# A nanobody against a Thiomicrorhabdus Hpt domain

The starting design was a nanobody set against the helices of an Hpt domain-containing protein from Thiomicrorhabdus.

Target sequence: MHVDIDNLDMLKDIIGEELTDVLNIYMETTPDIILKLQEAVATQSVSTVESQAHTLKGSAANIGANQLSMISAELEQKAKHSDMDSLPGLLSKIETESKAVELALADYIKTF

Starting nanobody: EVQLVESGGGLVQTGGSLRLSCTASGSNFIFIFMGWYRQVPGTQYELVAGIRVGGRTNYEDSVKGRFTISRDNAKNTLYLQMNSLKPEDTGMYYCAGTTLRTLEESWGQGTQVTVSS

Predicted structure:
């Protein structure tokens, strides 16, 4: 499960239709985070990998994308400890999971 | 914990302009509402301008047409463009917002705006 639907339903009960605006902002801003991660991994900028992974961890958690948040937390930790060999594999997992999250969010928005 | 930091205040003459900025720490926060409040010493805080997550804005009547609120979601930054400033616009301006997770209001430390005659 790419997104916690019960979490989204709870947020919808609290803020109503504005949840759509929140999810759209997530989907509008996430591609830039991933592009920065891609560049930082390619250039071995571990401090940038750490900071962008930290951002994605929080953003994903806010919308109930728990697996994406967990992978981002692992990337953050590996970057923090300069484990450069692990970074490309974790980034690949993030790219795959992020696409799945976006598709699930697009489907969820259709239920409004 | 979110922190809001204001900048752009200062001294300006009547008819002048200032642009206030407010940057939220921690790019993992989504604000459902952000706004600018002002206080003249000895008075209550008043909402000057607000903007909701979907872009809908609200302005205090005395600033309509002179002030423009905007936000940059990628930078987590709120702006207030203040044109045609008047002495009555003088006050401490605070950025405040309500995050999705806590639904509690967070406030900045404020930036002074002084409009001279």
């Amino acid at each position: 499960m790419h997104v916690d639907i019960d979490n989204l339903d709870m947020l919808k009960d609290i803020i109503g239709e504005e949840l759509t605006d929140v999810l759209n902002i997530y989907m509008e801003t996430t591609p830039d985070i991933i592009l920065k991660l891609q560049e930082a991994v390619a250039t071995q900028s571990v401090s940038t990998v750490e900071s962008q992974a930290h951002t994605l961890k929080g953003s994903a958690a806010n919308i109930g994308a728990n697996q994406l948040s967990m992978i981002s937390a692992e990337l953050e930790q590996k970057a923090k400890h300069s484990d450069m060999d692990s970074l490309p594999g974790l980034l690949s997992k993030i790219e795959t999971e992020s696409k799945a999250v976006e598709l699930a969010l697009a489907d969820y928005i259709k239920t409004f | 914990e979110v922190q809001l930091v204001e900048s752009g205040g200062g001294l300006v003459q009547t008819g002048g302009s200032l642009r206030l900025s407010c940057t939220a720490s921690g790019s993992n926060f989504i604000f459902i509402f952000m706004g600018w409040y002002r206080q003249v010493p000895g008075t209550q805080y008043e909402l000057v301008a607000g903007i909701r997550v979907g872009g809908r804005t609200n302005y205090e009547d005395s600033v309509k047409g002179r002030f423009t609120i905007s936000r940059d979601n990628a930078k987590n930054t709120l702006y207030l463009q203040m044109n045609s400033l008047k002495p009555e616009d003088t006050g401490m301006y605070y950025c405040a917002g309500t995050t999705l997770r806590t639904l509690e209001e967070s406030w900045g430390q404020g930036t002074q705006v002084t409009v001279s005659s």

Numbering runs sequentially along each chain, without an antibody scheme. The binder's CDR1 reached target Ile15, Val22, Gly58 and Asn62, while CDR2 covered target Glu18, Asp21 and Val22. CDR3 rested on target Leu11 and Ile14, and framework Asn73 on target Ile25.

All structures and binding outcomes here were computed, and none was measured. Each candidate carried swaps in the binder and was compared with the reference, the best design up to that point.

## The CDR1 edge and the CDR2 loop

The first candidate, S27N, replaced a serine with no lasting target contact. The swap probably left predicted binding about as tight. Asn27 hydrogen-bonded to target Thr55, but an exposed bond may gain little over one to water.

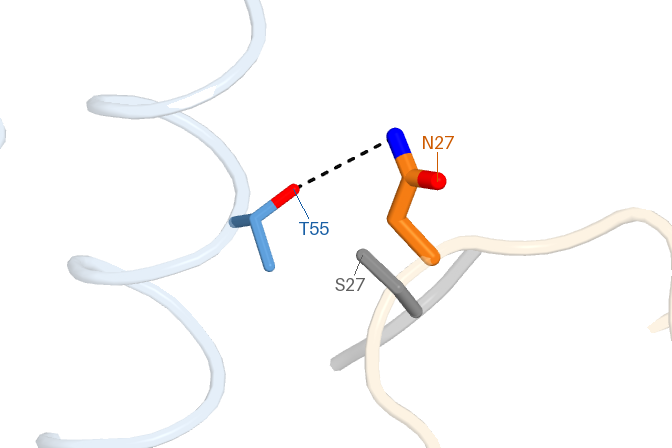
S27N beside target Thr55, with old side chains gray, new ones orange and target residues blue. Throughout, dashed lines are the polar contacts of just the one model drawn; the text goes by what most predictions agree on, which may be fewer bonds.

Next came G54H with R101N, where the glycine had grazed target Asp21 and the arginine target Asn62. The predicted verdict was a large loss. No reliable pose emerged, perhaps because histidine crowded a spot that glycine had left open.

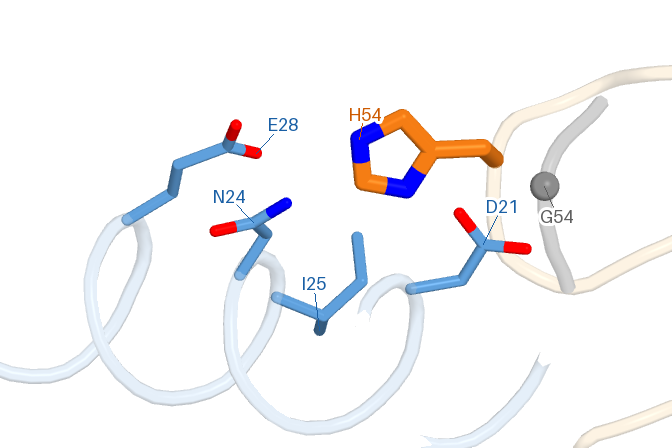
G54H near target Asp21, Asn24 and Ile25.

I32F and G54D changed the isoleucine lying on target Ile15 and that same glycine. This variant was predicted to be far less able to bind. Its placement was uncertain. The ring may have been too bulky, or the aspartate repelled by target Glu18 and Asp21.

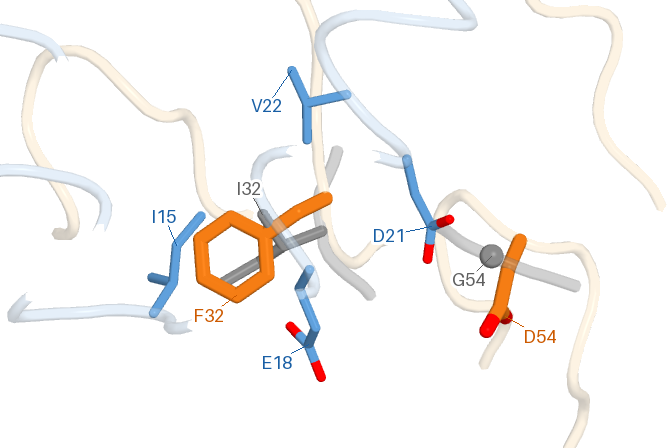
I32F and G54D with target Ile15, Glu18, Asp21 and Val22.

G54Q changed only the glycine beside target Asp21. In the prediction, it left binding much weaker. No convincing pose was found, suggesting that even an uncharged side chain could be too long here.

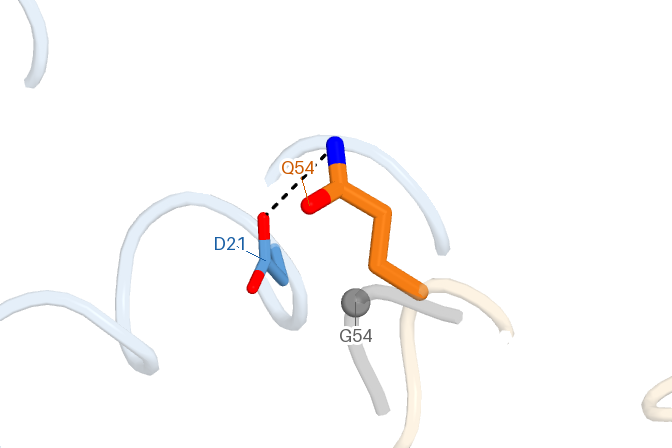
G54Q beside target Asp21.

R52H and V53K replaced the arginine salt-bridged to target Glu18 and the valine nestled against target Glu18, Asp21 and Val22. The computed verdict was a large loss, with no dependable pose. Histidine, shorter and mostly neutral, would hardly preserve the bridge, and lysine may have fitted the valine's niche poorly.

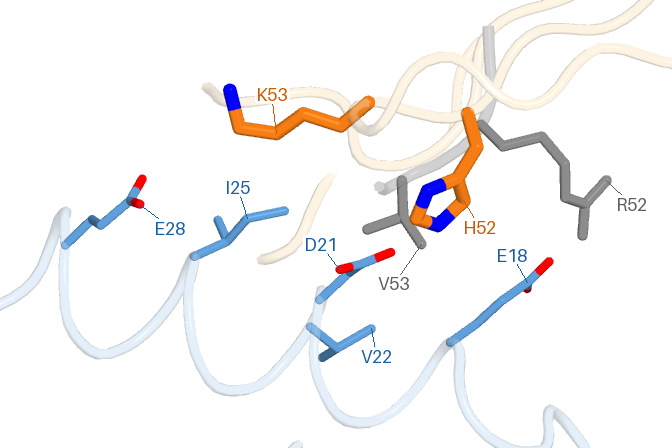
R52H and V53K facing target Glu18, Asp21 and Val22.

## The flanks at target Asn62 and Ile14

N28T accompanied R101N. The asparagine had lain on target Gly58, its backbone hydrogen-bonded to target Asn62, which the arginine brushed. The variant was expected to bind about equally well. Thr28 settled against target Thr55, and Asn101 still brushed Asn62. This tolerance pointed to G54H as the likelier cause of the earlier loss.

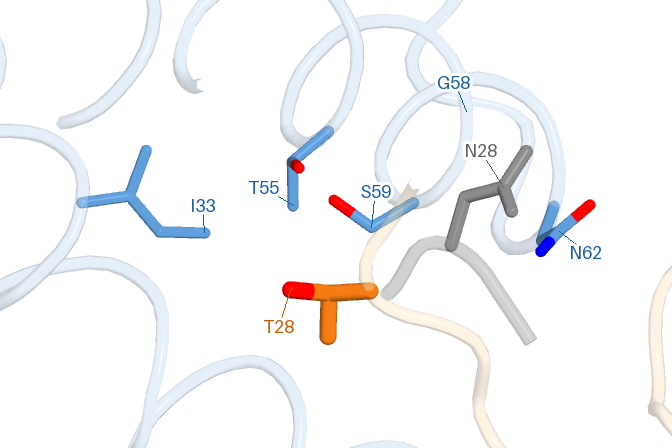
N28T near target Thr55, Gly58 and Asn62.

V53W and L103G altered the valine over target Glu18, Asp21 and Val22 and the leucine on target Ile14. Predicted binding became far weaker. The binder found no trustworthy position. Tryptophan may have overfilled one site, or glycine left the other bare.

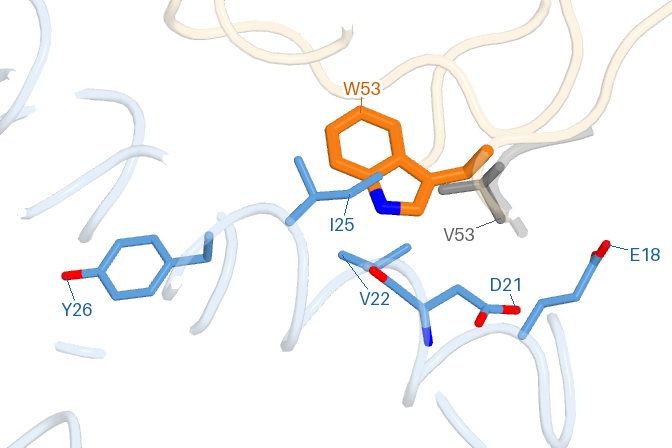
V53W, laid onto the reference pose, near target Glu18, Asp21 and Val22.

R52H returned with L103Y, changing the partners of target Glu18 and Ile14. The modelled verdict was a large loss, without a credible pose. Both R52H candidates had now fared badly, implicating the salt bridge, although neither isolated it.

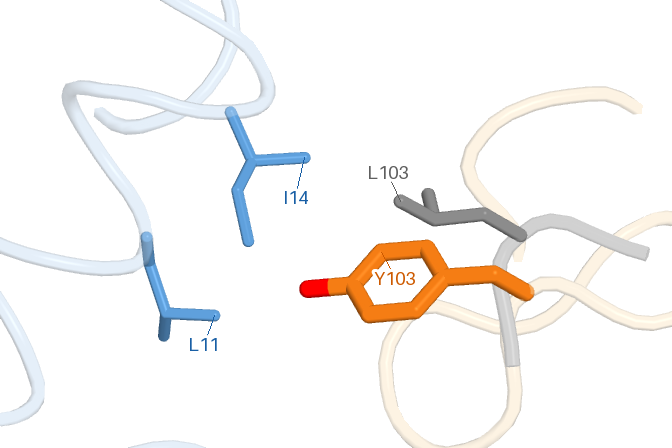
L103Y near target Leu11 and Ile14.

## The loops across the target's helices

S27Q and G54S replaced the serine without a steady partner and the glycine skimming target Asp21. This variant was predicted to be better able to bind, and it became the reference. Gln27 just reached target Thr55, while Ser54 leaned on target Glu18 and hydrogen-bonded to it. Serine was plausibly small enough to fit where larger residues had not, though either swap could have supplied the gain.

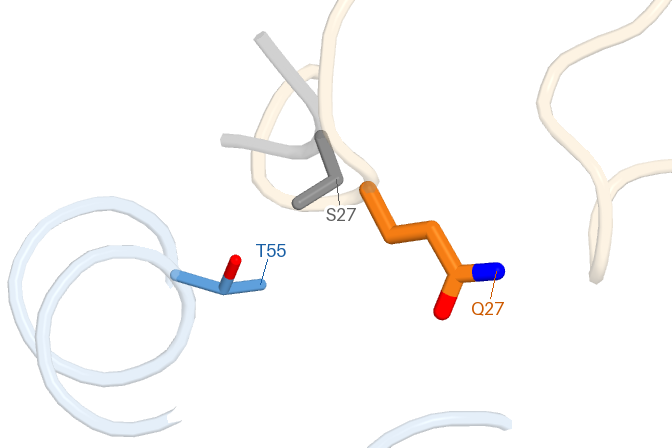
S27Q beside target Thr55.

I30L reshaped a side chain resting on target Val22. It tightened predicted binding and was carried forward. Leu30 spread across target Val22, Ile25, Tyr26 and Ser59, probably because branching farther from the backbone suited this largely nonpolar patch. Binder Gln27 took over contact with target Gly58 and hydrogen bonding to Asn62 from binder Asn28, which now bonded to target Thr29.

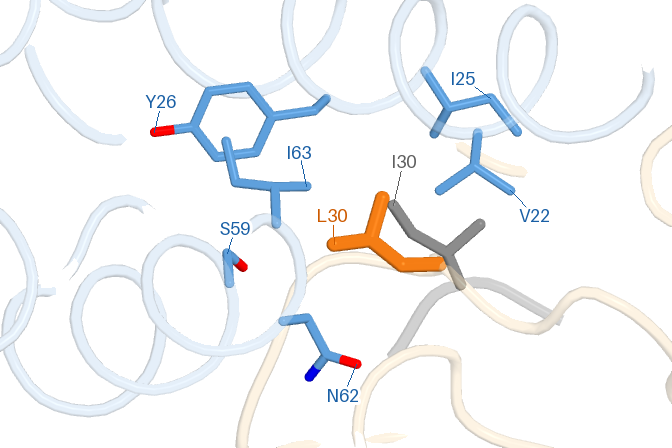
I30L among target Val22, Ile25, Tyr26 and Ser59.

Q27S and I32L changed that glutamine, lying on target Gly58 and bonded to Asn62, and the isoleucine on target Ile15. The computed verdict was a loss. Ser27 kept the bond and Leu32 the packing, but the backbones of binder Leu100 and Arg101 lost their hydrogen bonds to target Asn62. The swaps may have nudged CDR3 out of place.

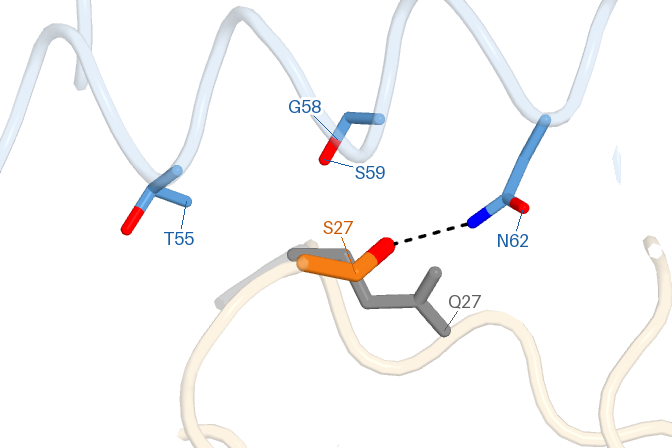
Q27S near target Gly58 and Asn62.

N28I came with L100M. The asparagine had hydrogen-bonded to target Thr29 and, through its backbone, Ser59. The leucine had touched target Leu11, Leu19 and Asn62, with a backbone bond to the last. The variant was expected to be far better able to bind, and it became the reference.

The pose shifted. Ile28 had no stable partner, while Met100 lay across target Leu11, Ile15, Val22 and Asn62. Binder Phe29 gained packing on target Val22 and Ile25, binder Leu30 left Val22, and binder Gln27 moved to target Thr55. Flexible methionine and the repositioned ring may have covered the nonpolar surface better, but neither swap was tried alone.

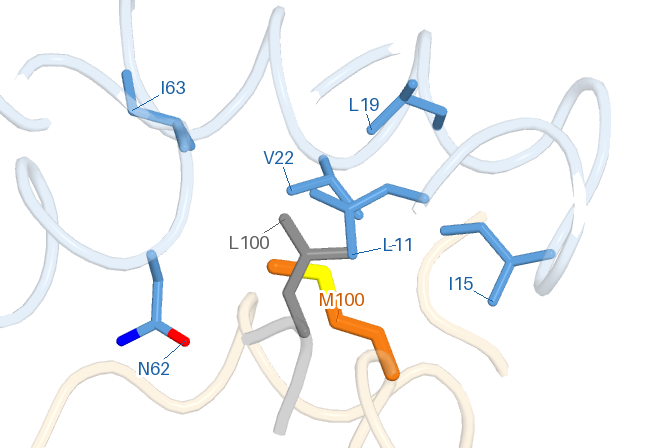
L100M among target Leu11, Ile15, Val22 and Asn62.

## CDR1 and its neighbours

Q27S and I28L replaced the glutamine on target Thr55 and the partnerless isoleucine. Modelled binding was much weaker. Ser27 only skimmed target Thr55 and Ser59, and Leu28 also lacked a steady contact. Farther away, binder Val53 lost target Asp21 and binder Leu103 lost target Ile14, while binder Ile32 and Ser54 gained target Glu18. Position 28 may have shaped the loop, since its contacts explained little.

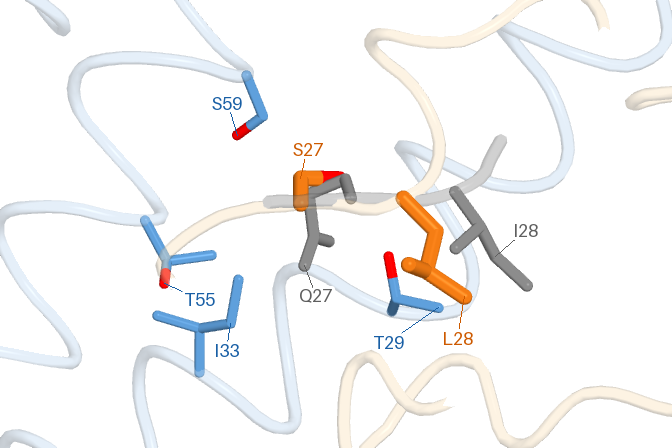
Q27S and I28L near target Thr29, Thr55 and Ser59.

F29L and L30M changed the ring on target Val22, Ile25 and Tyr26 and the leucine now on target Asn62. The predicted verdict was a large loss. Leu29 kept the same partners, but Met30 hardly reached Asn62, and binder Met100 lost its packing there. Leucine may have filled the patch less fully than the ring.

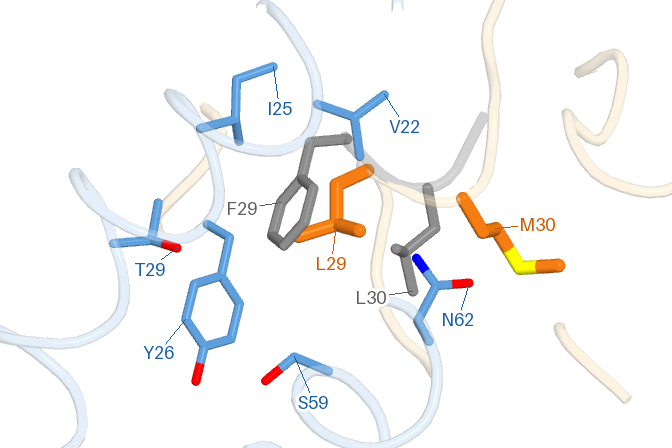
F29L and L30M near target Val22, Ile25, Tyr26 and Asn62.

Q27S was then paired with L103Q, changing the residues on target Thr55 and Ile14. This variant was predicted to bind about as well, so the reference stayed. Ser27 grazed target Thr55 and Ser59, and Gln103 still lay on Ile14, presumably through its methylene groups. Q27S thus looked mild, shifting suspicion for its earlier losses toward I32L and I28L.

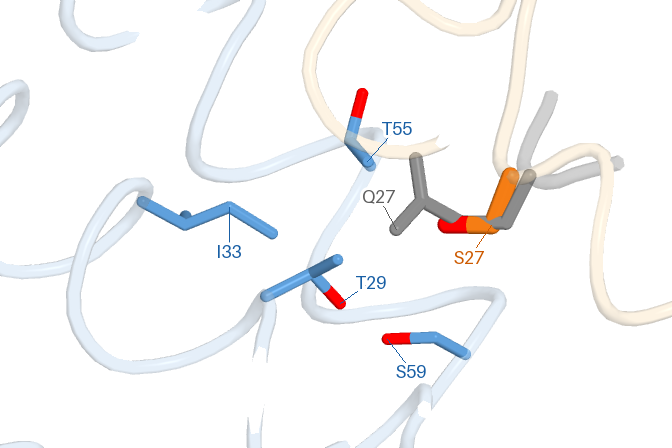
Q27S near target Thr55 and Ser59.

Q27Y and I32F put rings in place of the glutamine on target Thr55 and the isoleucine on target Ile15. They left predicted binding far weaker, with no reliable pose. Both I32F candidates had fared badly, hinting at limited room beside Ile15, though tyrosine could have contributed.

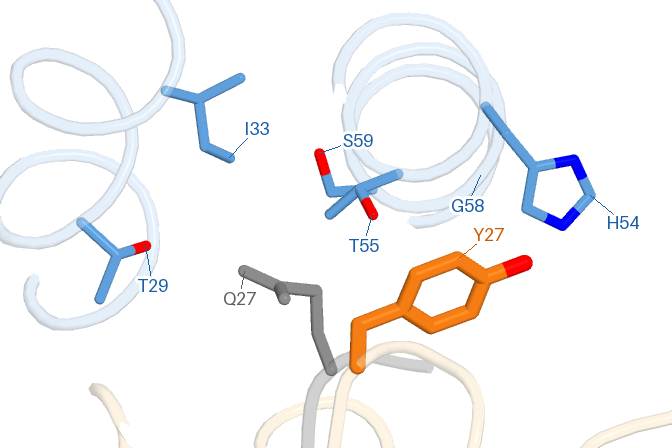
Q27Y near target Thr55, Gly58 and Ser59.

F29V alone shrank the side chain covering target Val22, Ile25 and Tyr26. The computed verdict was a large loss. No convincing pose remained, probably because valine was too short to span the patch.

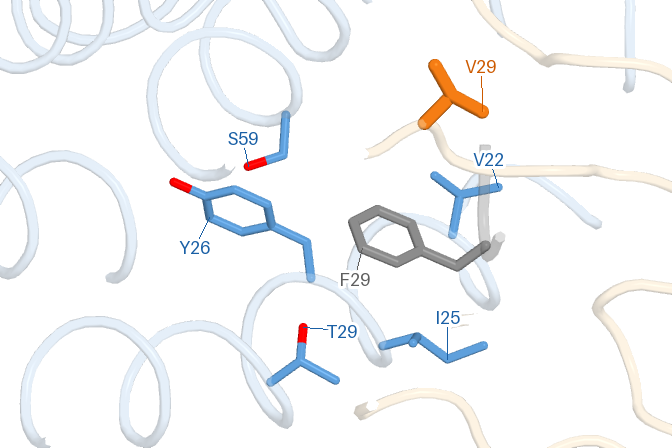
F29V, laid onto the reference pose, near target Val22, Ile25 and Tyr26.

## What the target wants

The best design carried S27Q, N28I, I30L, G54S and L100M. Its interface was modelled with confidence, and its predicted binding far exceeded that of the start.

Final nanobody: EVQLVESGGGLVQTGGSLRLSCTASGQIFLFIFMGWYRQVPGTQYELVAGIRVSGRTNYEDSVKGRFTISRDNAKNTLYLQMNSLKPEDTGMYYCAGTTMRTLEESWGQGTQVTVSS

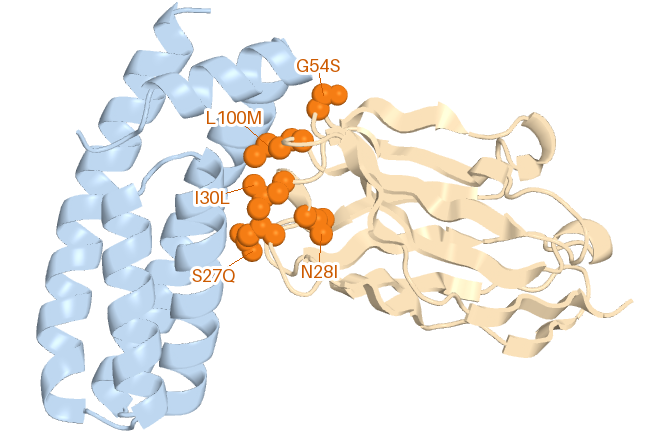
The final complex, with the target pale blue, the binder pale orange and side chains differing from the start as orange spheres.

The predictions favored broad nonpolar coverage: an aromatic ring at binder position 29 over target Val22, Ile25 and Tyr26, a flexible methionine at 100 across target Leu11, Ile15 and Val22, and isoleucine at 32 against target Ile15. At the acidic edge around target Glu18 and Asp21, they favored binder Arg52 for its salt bridge, compact Val53 and a small residue such as Ser54. Binder Leu30 and Ile28 belonged to the favored CDR1 arrangement, although Ile28 made no steady contact.

Binder position 27 appeared to accept several polar residues, and 103 accepted glutamine. The clearest things to avoid were shrinking Phe29 and placing a long side chain at 54. Paired swaps also argued, less certainly, against losing Arg52, enlarging Val53 or replacing Ile28 or Ile32.